# Design review: a nanobody against a Dehalococcoidia DUF2283 protein

The surface covered by this nanobody consisted of a helix near the C-terminal end of the target sequence and the loops on either side, with nonpolar side chains lying among polar and charged ones. The target was a DUF2283 domain-containing protein from a Dehalococcoidia bacterium. However plausible, the structures and binding effects described here were computed, not measured.

Target sequence: MQDQRAEYDEARDRLYVQLLDESVDNTVALDDRRSVDYTADGRIVGVQFAKPFAGGINLSGIPLARVVGALILQSGHKFRMVE

Starting nanobody: QVQLQESGGGLVEAGGSLRLSCLGSGLISILDYVGWFRQAPGKEREFVASIWIDTGGTNYADSVKGRFTISRDNAKNTVYLQMSSLKPEDTAVYYCAGLTTSFTPVWGQGTQVTVSS

Folding the sequences together gives this model.
């Protein structure tokens, strides 16, 4: 089953990187552009990036950033990476 | 800085085979993850296959499973895409792209693959 993917909503300029196919219990905002979704027992469901095309993607401090970055590349969209 | 350069594209008849190469140069020790992508005219770029440089772990799009094989030769700084049982719908510009350990994407310039019926 496919449970890891990056999905880009071009109309809203939003990117969601899903790591688990499970219910979101809570969301932690890292900043205005980045948030992390968690299950009730603390596992990561996914990561949301606001306006990644307009503002770039910052992976610093993202949990499982290596896998998140690979899934973003697999999406085929050329996002600018920022710090 | 790291650069990627594709080669091996060309014209091939349906049912044929072709091997693409993705040569890395520059600061290649920071390259962590390499993938092949393709884009046909009027279509979005799509993922084809990928490989983790350290482990050799691979992933494939459903449309190419069983026909294409990605591999690496770390001594030659090269990632290969072996394409077999080619179909006209495989016609596209093929790109290699990589992700560095600092999450910087690097794209090649592309190589044309044309599969005639």
């Amino acid at each position: 089953m496919q449970d890891q993917r990056a999905e880009y909503d071009e109309a809203r300029d939003r990117l969601y990187v899903q790591l688990l196919d499970e219910s979101v219990d809570n969301t932690v905002a890292l900043d205005d552009r980045r948030s992390v979704d968690y299950t009730a027992d603390g596992r990561i469901v996914g990561v949301q990036f606001a306006k990644p095309f307009a503002g770039g993607i910052n992976l610093s401090g993202i949990p499982l950033a290596r896998v998140v970055g690979a899934l973003i590349l697999q999406s085929g969209h050329k996002f600018r990476m920022v710090e | 800085q790291v650069q990627l350069q594709e080669s091996g594209g060309g014209l091939v008849e349906a049912g044929g085979s072709l091997r693409l190469s993705c040569l890395g140069s520059g600061l290649i020790s920071i390259l962590d993850y390499v993938g092949w992508f393709r884009q046909a005219p009027g279509k979005e770029r799509e993922f084809v296959a990928s490989i983790w440089i350290d482990t050799g772990g691979t992933n494939y799009a459903d449309s190419v499973k069983g026909r294409f094989t990605i591999s690496r030769d770390n001594a030659k700084n090269t990632v290969y895409l072996q394409m077999s049982s080619l179909k006209p719908e495989d016609t596209a510009v093929y790109y290699c792209a990589g992700l560095t350990t600092s999450f910087t994407p690097v794209w090649g310039q592309g190589t044309q693959v044309t599969v005639s019926s």

Numbering is sequential along each chain and follows no antibody scheme. All substitutions were in the binder.

In the starting model, binder Asp32 and Asp54 formed salt bridges with Arg66 on the target helix, while binder Trp52 lay against that arginine and Ala70. Binder Tyr33, Phe37 and Phe47 covered the helix toward Gln74, and framework Arg45 and Trp107 met target Lys78. CDR3 contributed Leu99, Phe103 and Pro105. Each candidate was built on and compared with the current lead, initially this design.

## The helix face and its flanking loops

The first candidate carried N59K/L99F/T104D. In CDR2, Asn59 had grazed target Gln74; in CDR3, Leu99 had rested on target Gly69 and Thr104 had lacked a steady partner. The combination was predicted to be strongly deleterious. No reliable binding mode emerged, leaving no contacts to explain why.

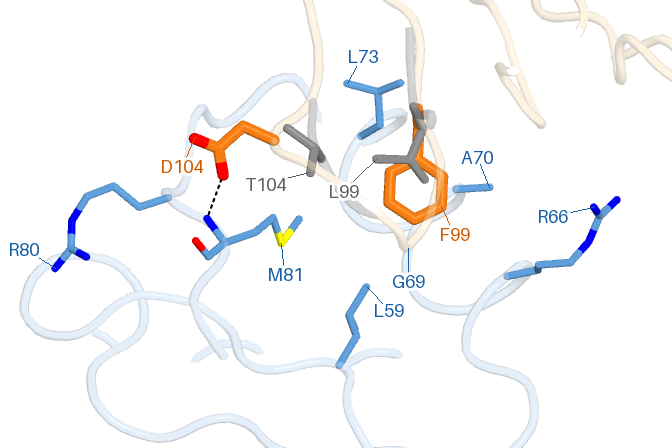
L99F and T104D near target Gly69, Leu73 and Met81, with old side chains gray, new ones orange and target residues blue. Only one of the repeated predictions is pictured each time, with dashes for its possible hydrogen bonds; only those that persist from model to model count as bonds in the text.

Y33D/S50G/G98A replaced CDR1 Tyr33, which had covered target Ala70 and Leu73 and hydrogen-bonded to Gln74. Ser50 in CDR2 and Gly98 in CDR3 had brushed target Gln74 and Leu73, respectively. The predicted effect was strongly deleterious, and the binder could not be placed with confidence. Aspartate probably lacked the ring's reach and nonpolar surface, although its effect was not isolated.

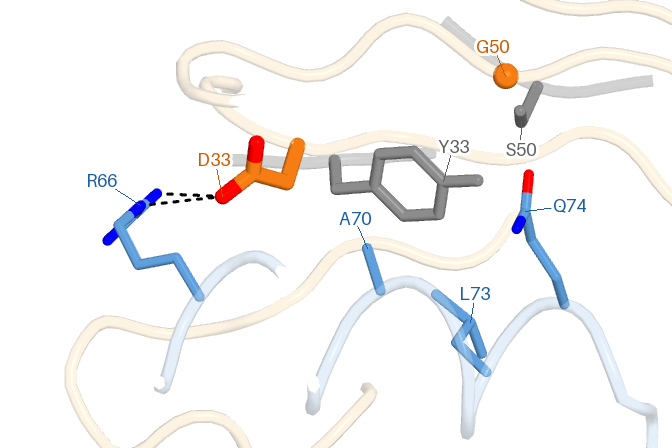
Y33D and S50G beside target Ala70, Leu73 and Gln74.

In N59K/T101N/P105T, the outgoing residues were Asn59, at the edge of target Gln74, and two in CDR3: Thr101, without a lasting contact, and Pro105, against target Met81. This set was predicted to be beneficial and became the current lead. Lys59 hydrogen-bonded to target Gln74, Thr105 kept the methionine contact, and Asn101 remained unengaged. Binder Arg45 gained a hydrogen bond to the backbone of target Gly76, while Phe103 lost contact with target Arg66. Lysine's reach or a less constrained CDR3 backbone may have helped.

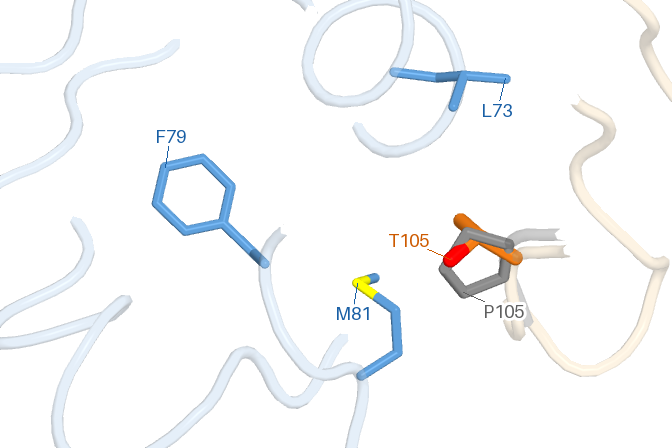
P105T with target Leu73, Phe79 and Met81.

## Around target Arg66 and Ala65

D32I/D54S/F103Y altered both acids paired with target Arg66, in CDR1 and CDR2, along with the CDR3 ring lying on target Leu59 and Ala65. Together the substitutions were predicted to be deleterious. Ile32 leaned on the arginine, which Ser54 hardly reached. Tyr103 kept the ring's contacts and added target Arg66, and binder Ser102 hydrogen-bonded to target Glu83. These gains apparently did not repay two lost salt bridges.

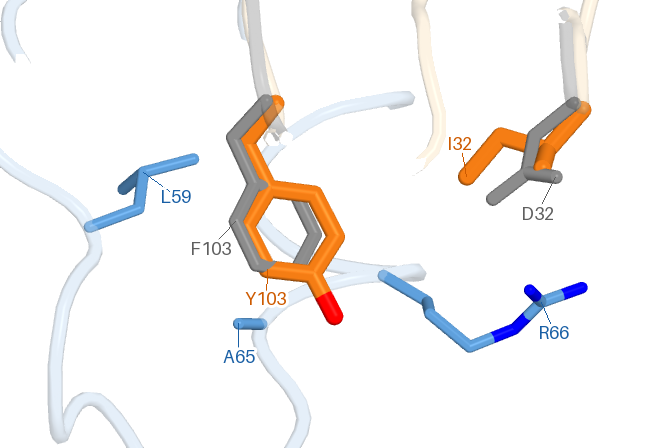
F103Y and D32I near target Leu59, Ala65 and Arg66.

Y33D/L99A/F103W changed three contacts along the helix: Tyr33 on target Ala70, Leu73 and Gln74, Leu99 on target Gly69, and Phe103 on target Leu59 and Ala65. The prediction was strongly deleterious, with no dependable model of the complex. Shrinking two side chains may have stripped nonpolar cover from the helix, and tryptophan may have been too bulky.

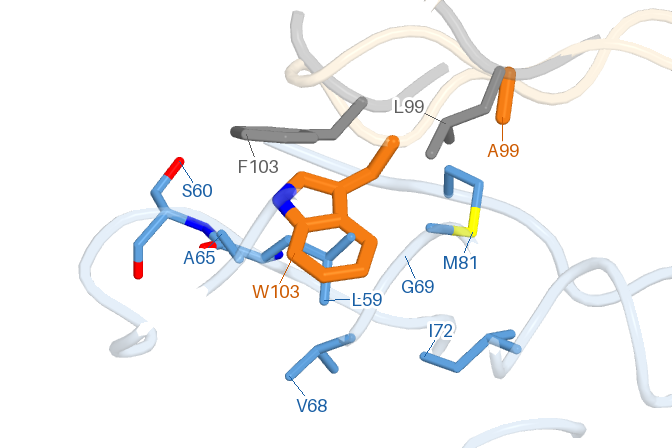
F103W and L99A, overlaid on the earlier design's pose, near target Leu59, Ala65 and Gly69.

With D32L/S50G/D54E, the aspartates bridging to target Arg66 changed alongside Ser50, which had skimmed target Gln74. This was predicted to be deleterious. Leu32 lay against the arginine, Glu54 scarcely met it, and Gly50 had no stable contact; CDR3 gained some packing and lost some. Glutamate kept the charge without the salt bridge, suggesting that side-chain length mattered at binder position 54.

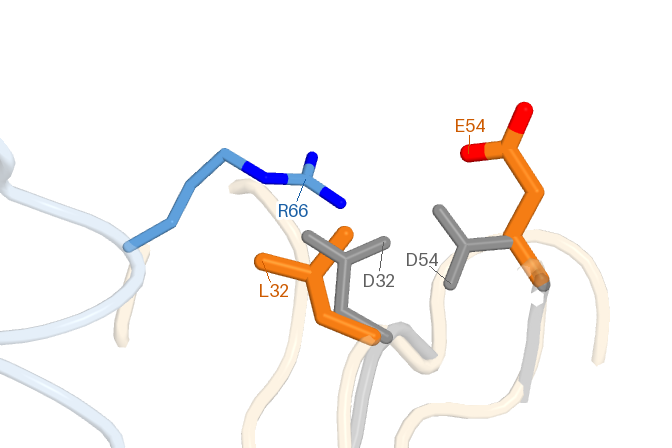
D32L and D54E around target Arg66.

## CDR3 between target Gly69 and Met81

L99F/T100D/T104D was confined to CDR3, where Leu99 had sat on target Gly69, Thr100 had made no steady contact and Thr104 had grazed target Met81. Predicted to be beneficial, it became the current lead. Phe99 spanned target Gly69, Ala70, Leu73 and Met81, and Phe103 added target Arg66 and Gly69. Neither aspartate gained a contact, so the ring was the likeliest contributor: glycine leaves room on a helix for a broad side chain. However, L99F and T104D had also been in the first candidate, so their value apparently depended on the surrounding loop.

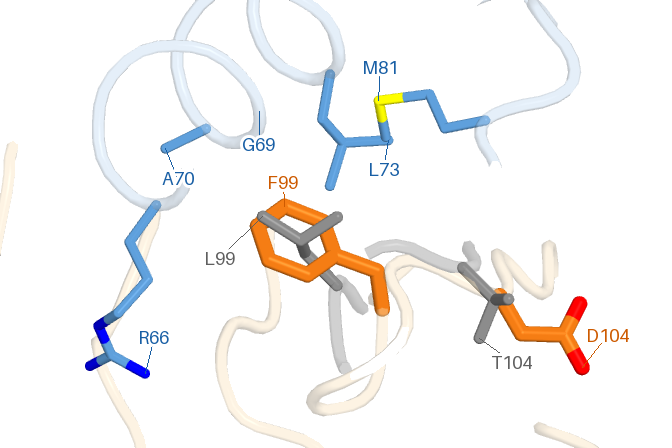
L99F and T104D with target Gly69, Ala70, Leu73 and Met81.

Y33S/F99L/F103W exchanged three aromatics. Tyr33 had held target Ala70, Leu73 and Gln74, Phe99 had bridged the helix and target Met81, and Phe103 had touched target Leu59, Ala65, Arg66, Gly69, Met81 and Glu83. A strongly deleterious effect was predicted, and no trustworthy placement was found. The three rings plausibly formed a fitted surface that these replacements could not reproduce.

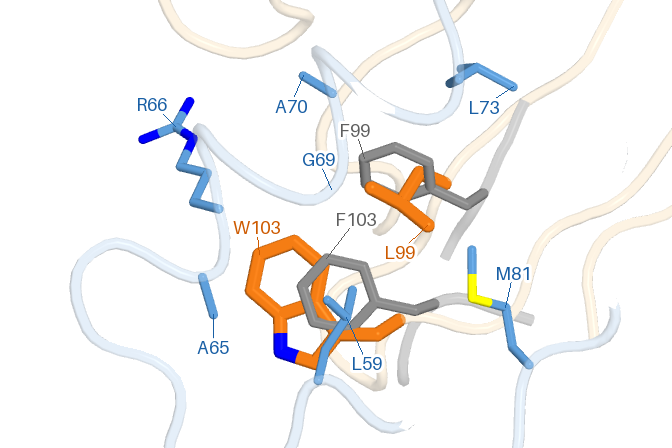
F103W and F99L near target Leu59, Ala65, Gly69 and Met81.

## The CDR1 and CDR2 periphery

I28T/I53S/G57E involved Ile28 in CDR1 and Ile53 and Gly57 in CDR2, none in sustained contact with the target. The trio was predicted to be beneficial and was carried forward as the current lead. The new residues made no steady contacts either, so the interface did not explain the gain. More polar side chains may have suited these positions or altered the loops' preferred shapes.

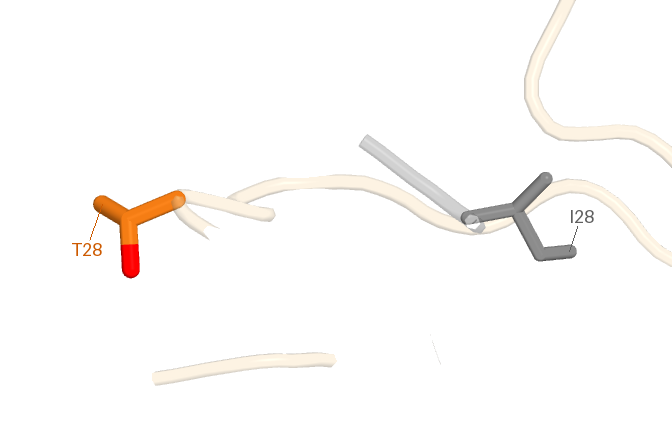
I28T, with the old binder overlaid on the new pose and no target residue close enough to draw.

## CDR3 and the target's C-terminal loop

F99L/D104I/T105P replaced the ring covering target Gly69, Ala70, Leu73 and Met81, plus Asp104 and Thr105, both lightly touching that methionine. The outcome was predicted to be strongly deleterious. Leu99 kept the helix contacts but lost the methionine, which Pro105 now met, and Ile104 found no partner. The bonds from binder Asp32 to target Arg66 and binder Arg45 to target Gly76 disappeared, suggesting a shift in how the whole binder sat.

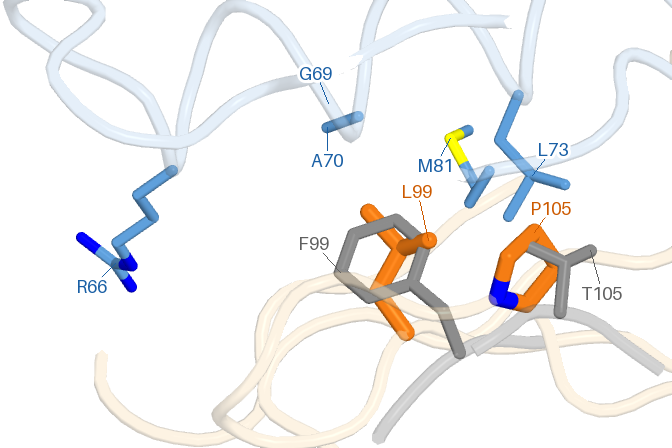
F99L and T105P beside target Gly69, Leu73 and Met81.

D54N/G98R/F103Y acted on an acid paired with target Arg66, a glycine just touching target Leu73, and the ring lying among target Leu59, Ala65 and Met81. It was predicted to be strongly deleterious, and the binding mode became uncertain. Lost charge at position 54, crowding by Arg98 or the added hydroxyl of Tyr103 could each have contributed.

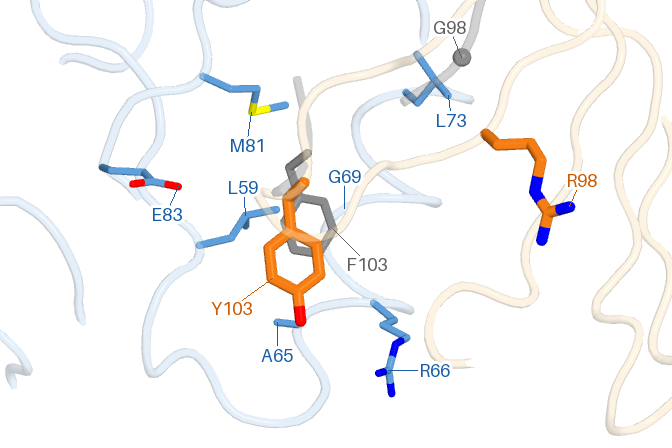
F103Y and G98R near target Leu59, Ala65, Leu73 and Met81.

The residues replaced in N101T/D104T/T105P had made only glancing contacts: Asn101 with target Glu83, Asp104 with target Met81, and Thr105 with target Leu73 and Met81. The prediction was deleterious. Thr104 settled against the methionine and Pro105 against the leucine, but binder Asp32 again lost its salt bridge and Arg45 its hydrogen bond. Both candidates restoring Pro105 shared these losses, which implicated proline without isolating it.

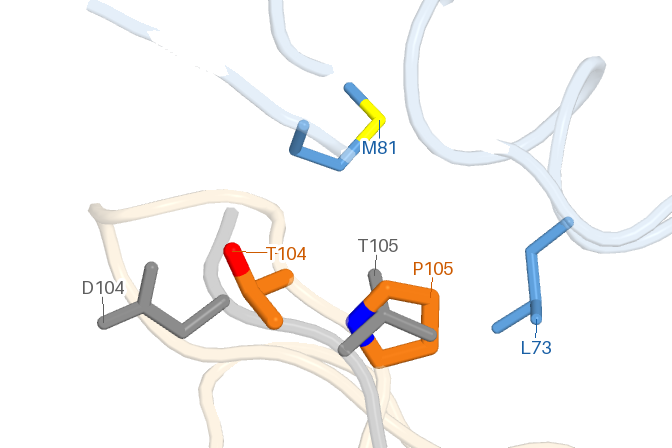
T105P and D104T with target Leu73 and Met81.

S53I/F99L/N101T restored three starting residues. Ser53 had lacked a partner, Phe99 had linked the helix to target Met81, and Asn101 had brushed target Glu83. Reverting them was predicted to be strongly deleterious. Leu99 reached only target Gly69, while Ile53 and Thr101 were unengaged. Binder Phe103 also lost target Gly69, Met81 and Glu83, so Phe99 may have helped to position its neighboring ring.

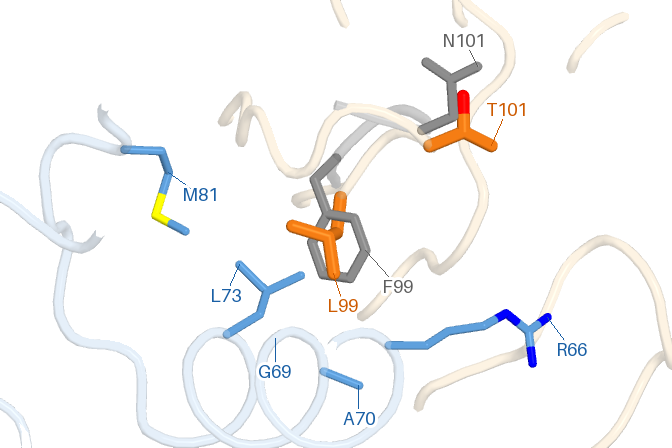
F99L and N101T, with target Gly69, Ala70, Leu73 and Met81.

## CDR contacts along the helix and toward target Glu83

Before D54E/S102N/F103E, Asp54 had paired with target Arg66, CDR3 Ser102 had skimmed target Val82 and Glu83, and Phe103 had occupied the patch around target Leu59, Ala65 and Met81. These substitutions were predicted to be strongly deleterious. Glu103 formed a salt bridge with the arginine but gave up the ring's other contacts, and Glu54 and Asn102 held none steadily. A new charge pair seemed a poor exchange for nonpolar packing and the original bridge.

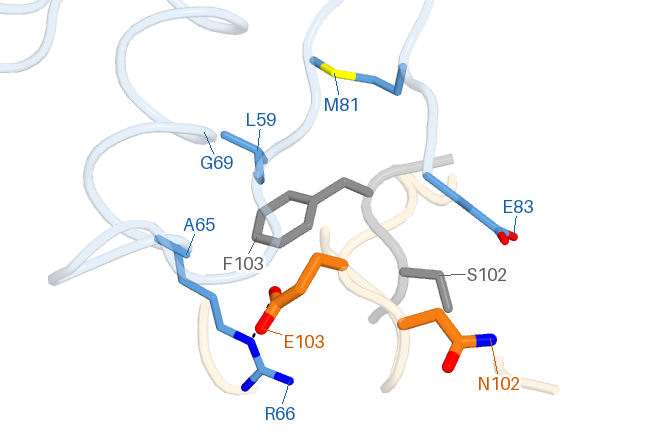
F103E and S102N near target Leu59, Arg66, Met81 and Glu83.

D54E/G98P/N101H changed the same acid on target Arg66, together with Gly98 and Asn101, marginal neighbors of target Leu73 and Glu83. The predicted effect was strongly deleterious, and no convincing complex resulted. Proline may have distorted the base of CDR3, and Glu54 had already failed to keep the salt bridge in earlier models.

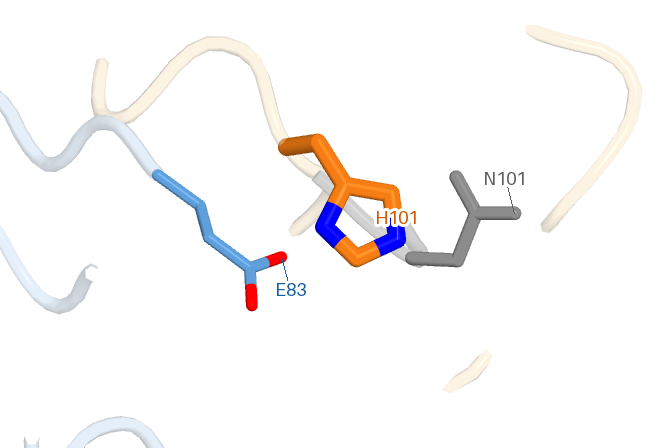
N101H, overlaid on the earlier design's pose, beside target Glu83.

S50T/S102F/F103H replaced Ser50, which had grazed target Gln74, Ser102, next to target Val82 and Glu83, and Phe103, on the patch around target Leu59. This combination was predicted to be strongly deleterious. The binder's position was unresolved, but a smaller, more polar histidine probably suited that patch poorly, and a phenylalanine one position earlier apparently did not compensate.

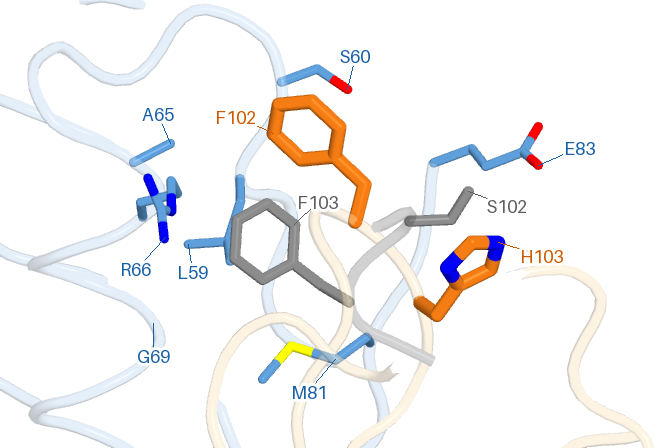
F103H and S102F near target Leu59, Ala65, Met81 and Glu83.

Y33L/S50A/D104E removed the tyrosine on target Ala70, Leu73 and Gln74, and altered the faint contacts of Ser50 with target Gln74 and Asp104 with target Met81. A strongly deleterious outcome was predicted, without a reliable binding mode. Leucine offers neither a flat ring nor a hydroxyl, so nonpolar character alone may have been insufficient at binder position 33.

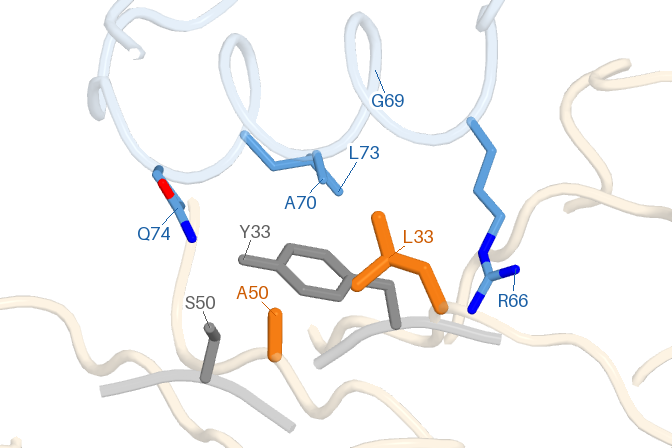
Y33L and S50A beside target Ala70, Leu73 and Gln74.

## The interface as a whole

The best design combined N59K/T101N/P105T, L99F/T100D/T104D and I28T/I53S/G57E. Together they were predicted to be strongly beneficial relative to the start, and the interface was modelled with confidence.

Final nanobody: QVQLQESGGGLVEAGGSLRLSCLGSGLTSILDYVGWFRQAPGKEREFVASIWSDTGETKYADSVKGRFTISRDNAKNTVYLQMSSLKPEDTAVYYCAGFDNSFDTVWGQGTQVTVSS

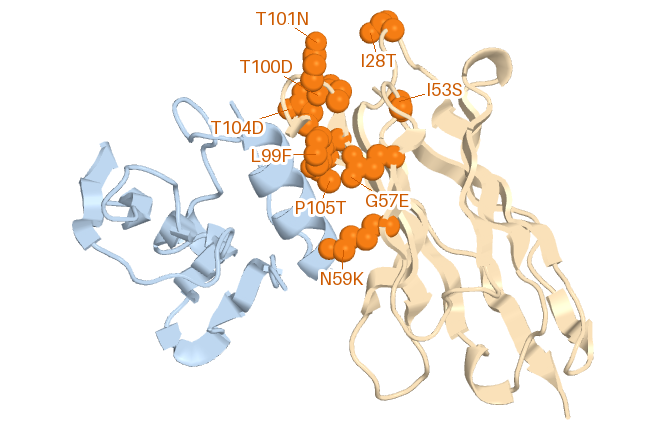
The final complex, with the target pale blue, the binder pale orange and side chains differing from the start as orange spheres.

The predictions favored an aromatic core on the binder: Tyr33 covering target Ala70 and Leu73 while bonding to Gln74, Phe99 reaching from target Gly69 to Met81, and Phe103 on the patch around target Leu59 and Ala65. Around it they favored short acids at positions 32 and 54 for target Arg66, a long hydrogen-bond donor at 59 for target Gln74, threonine at 105, and polar residues at the periphery. Binder Phe37, Arg45, Phe47, Trp52 and Trp107 also carried contacts but were never varied.

The predictions disfavored candidates that replaced any of the three core rings, neutralized the acid pair, lengthened Asp54, put a side chain on Gly98 or restored Pro105. Because substitutions always came in groups, each single-position preference remained an inference.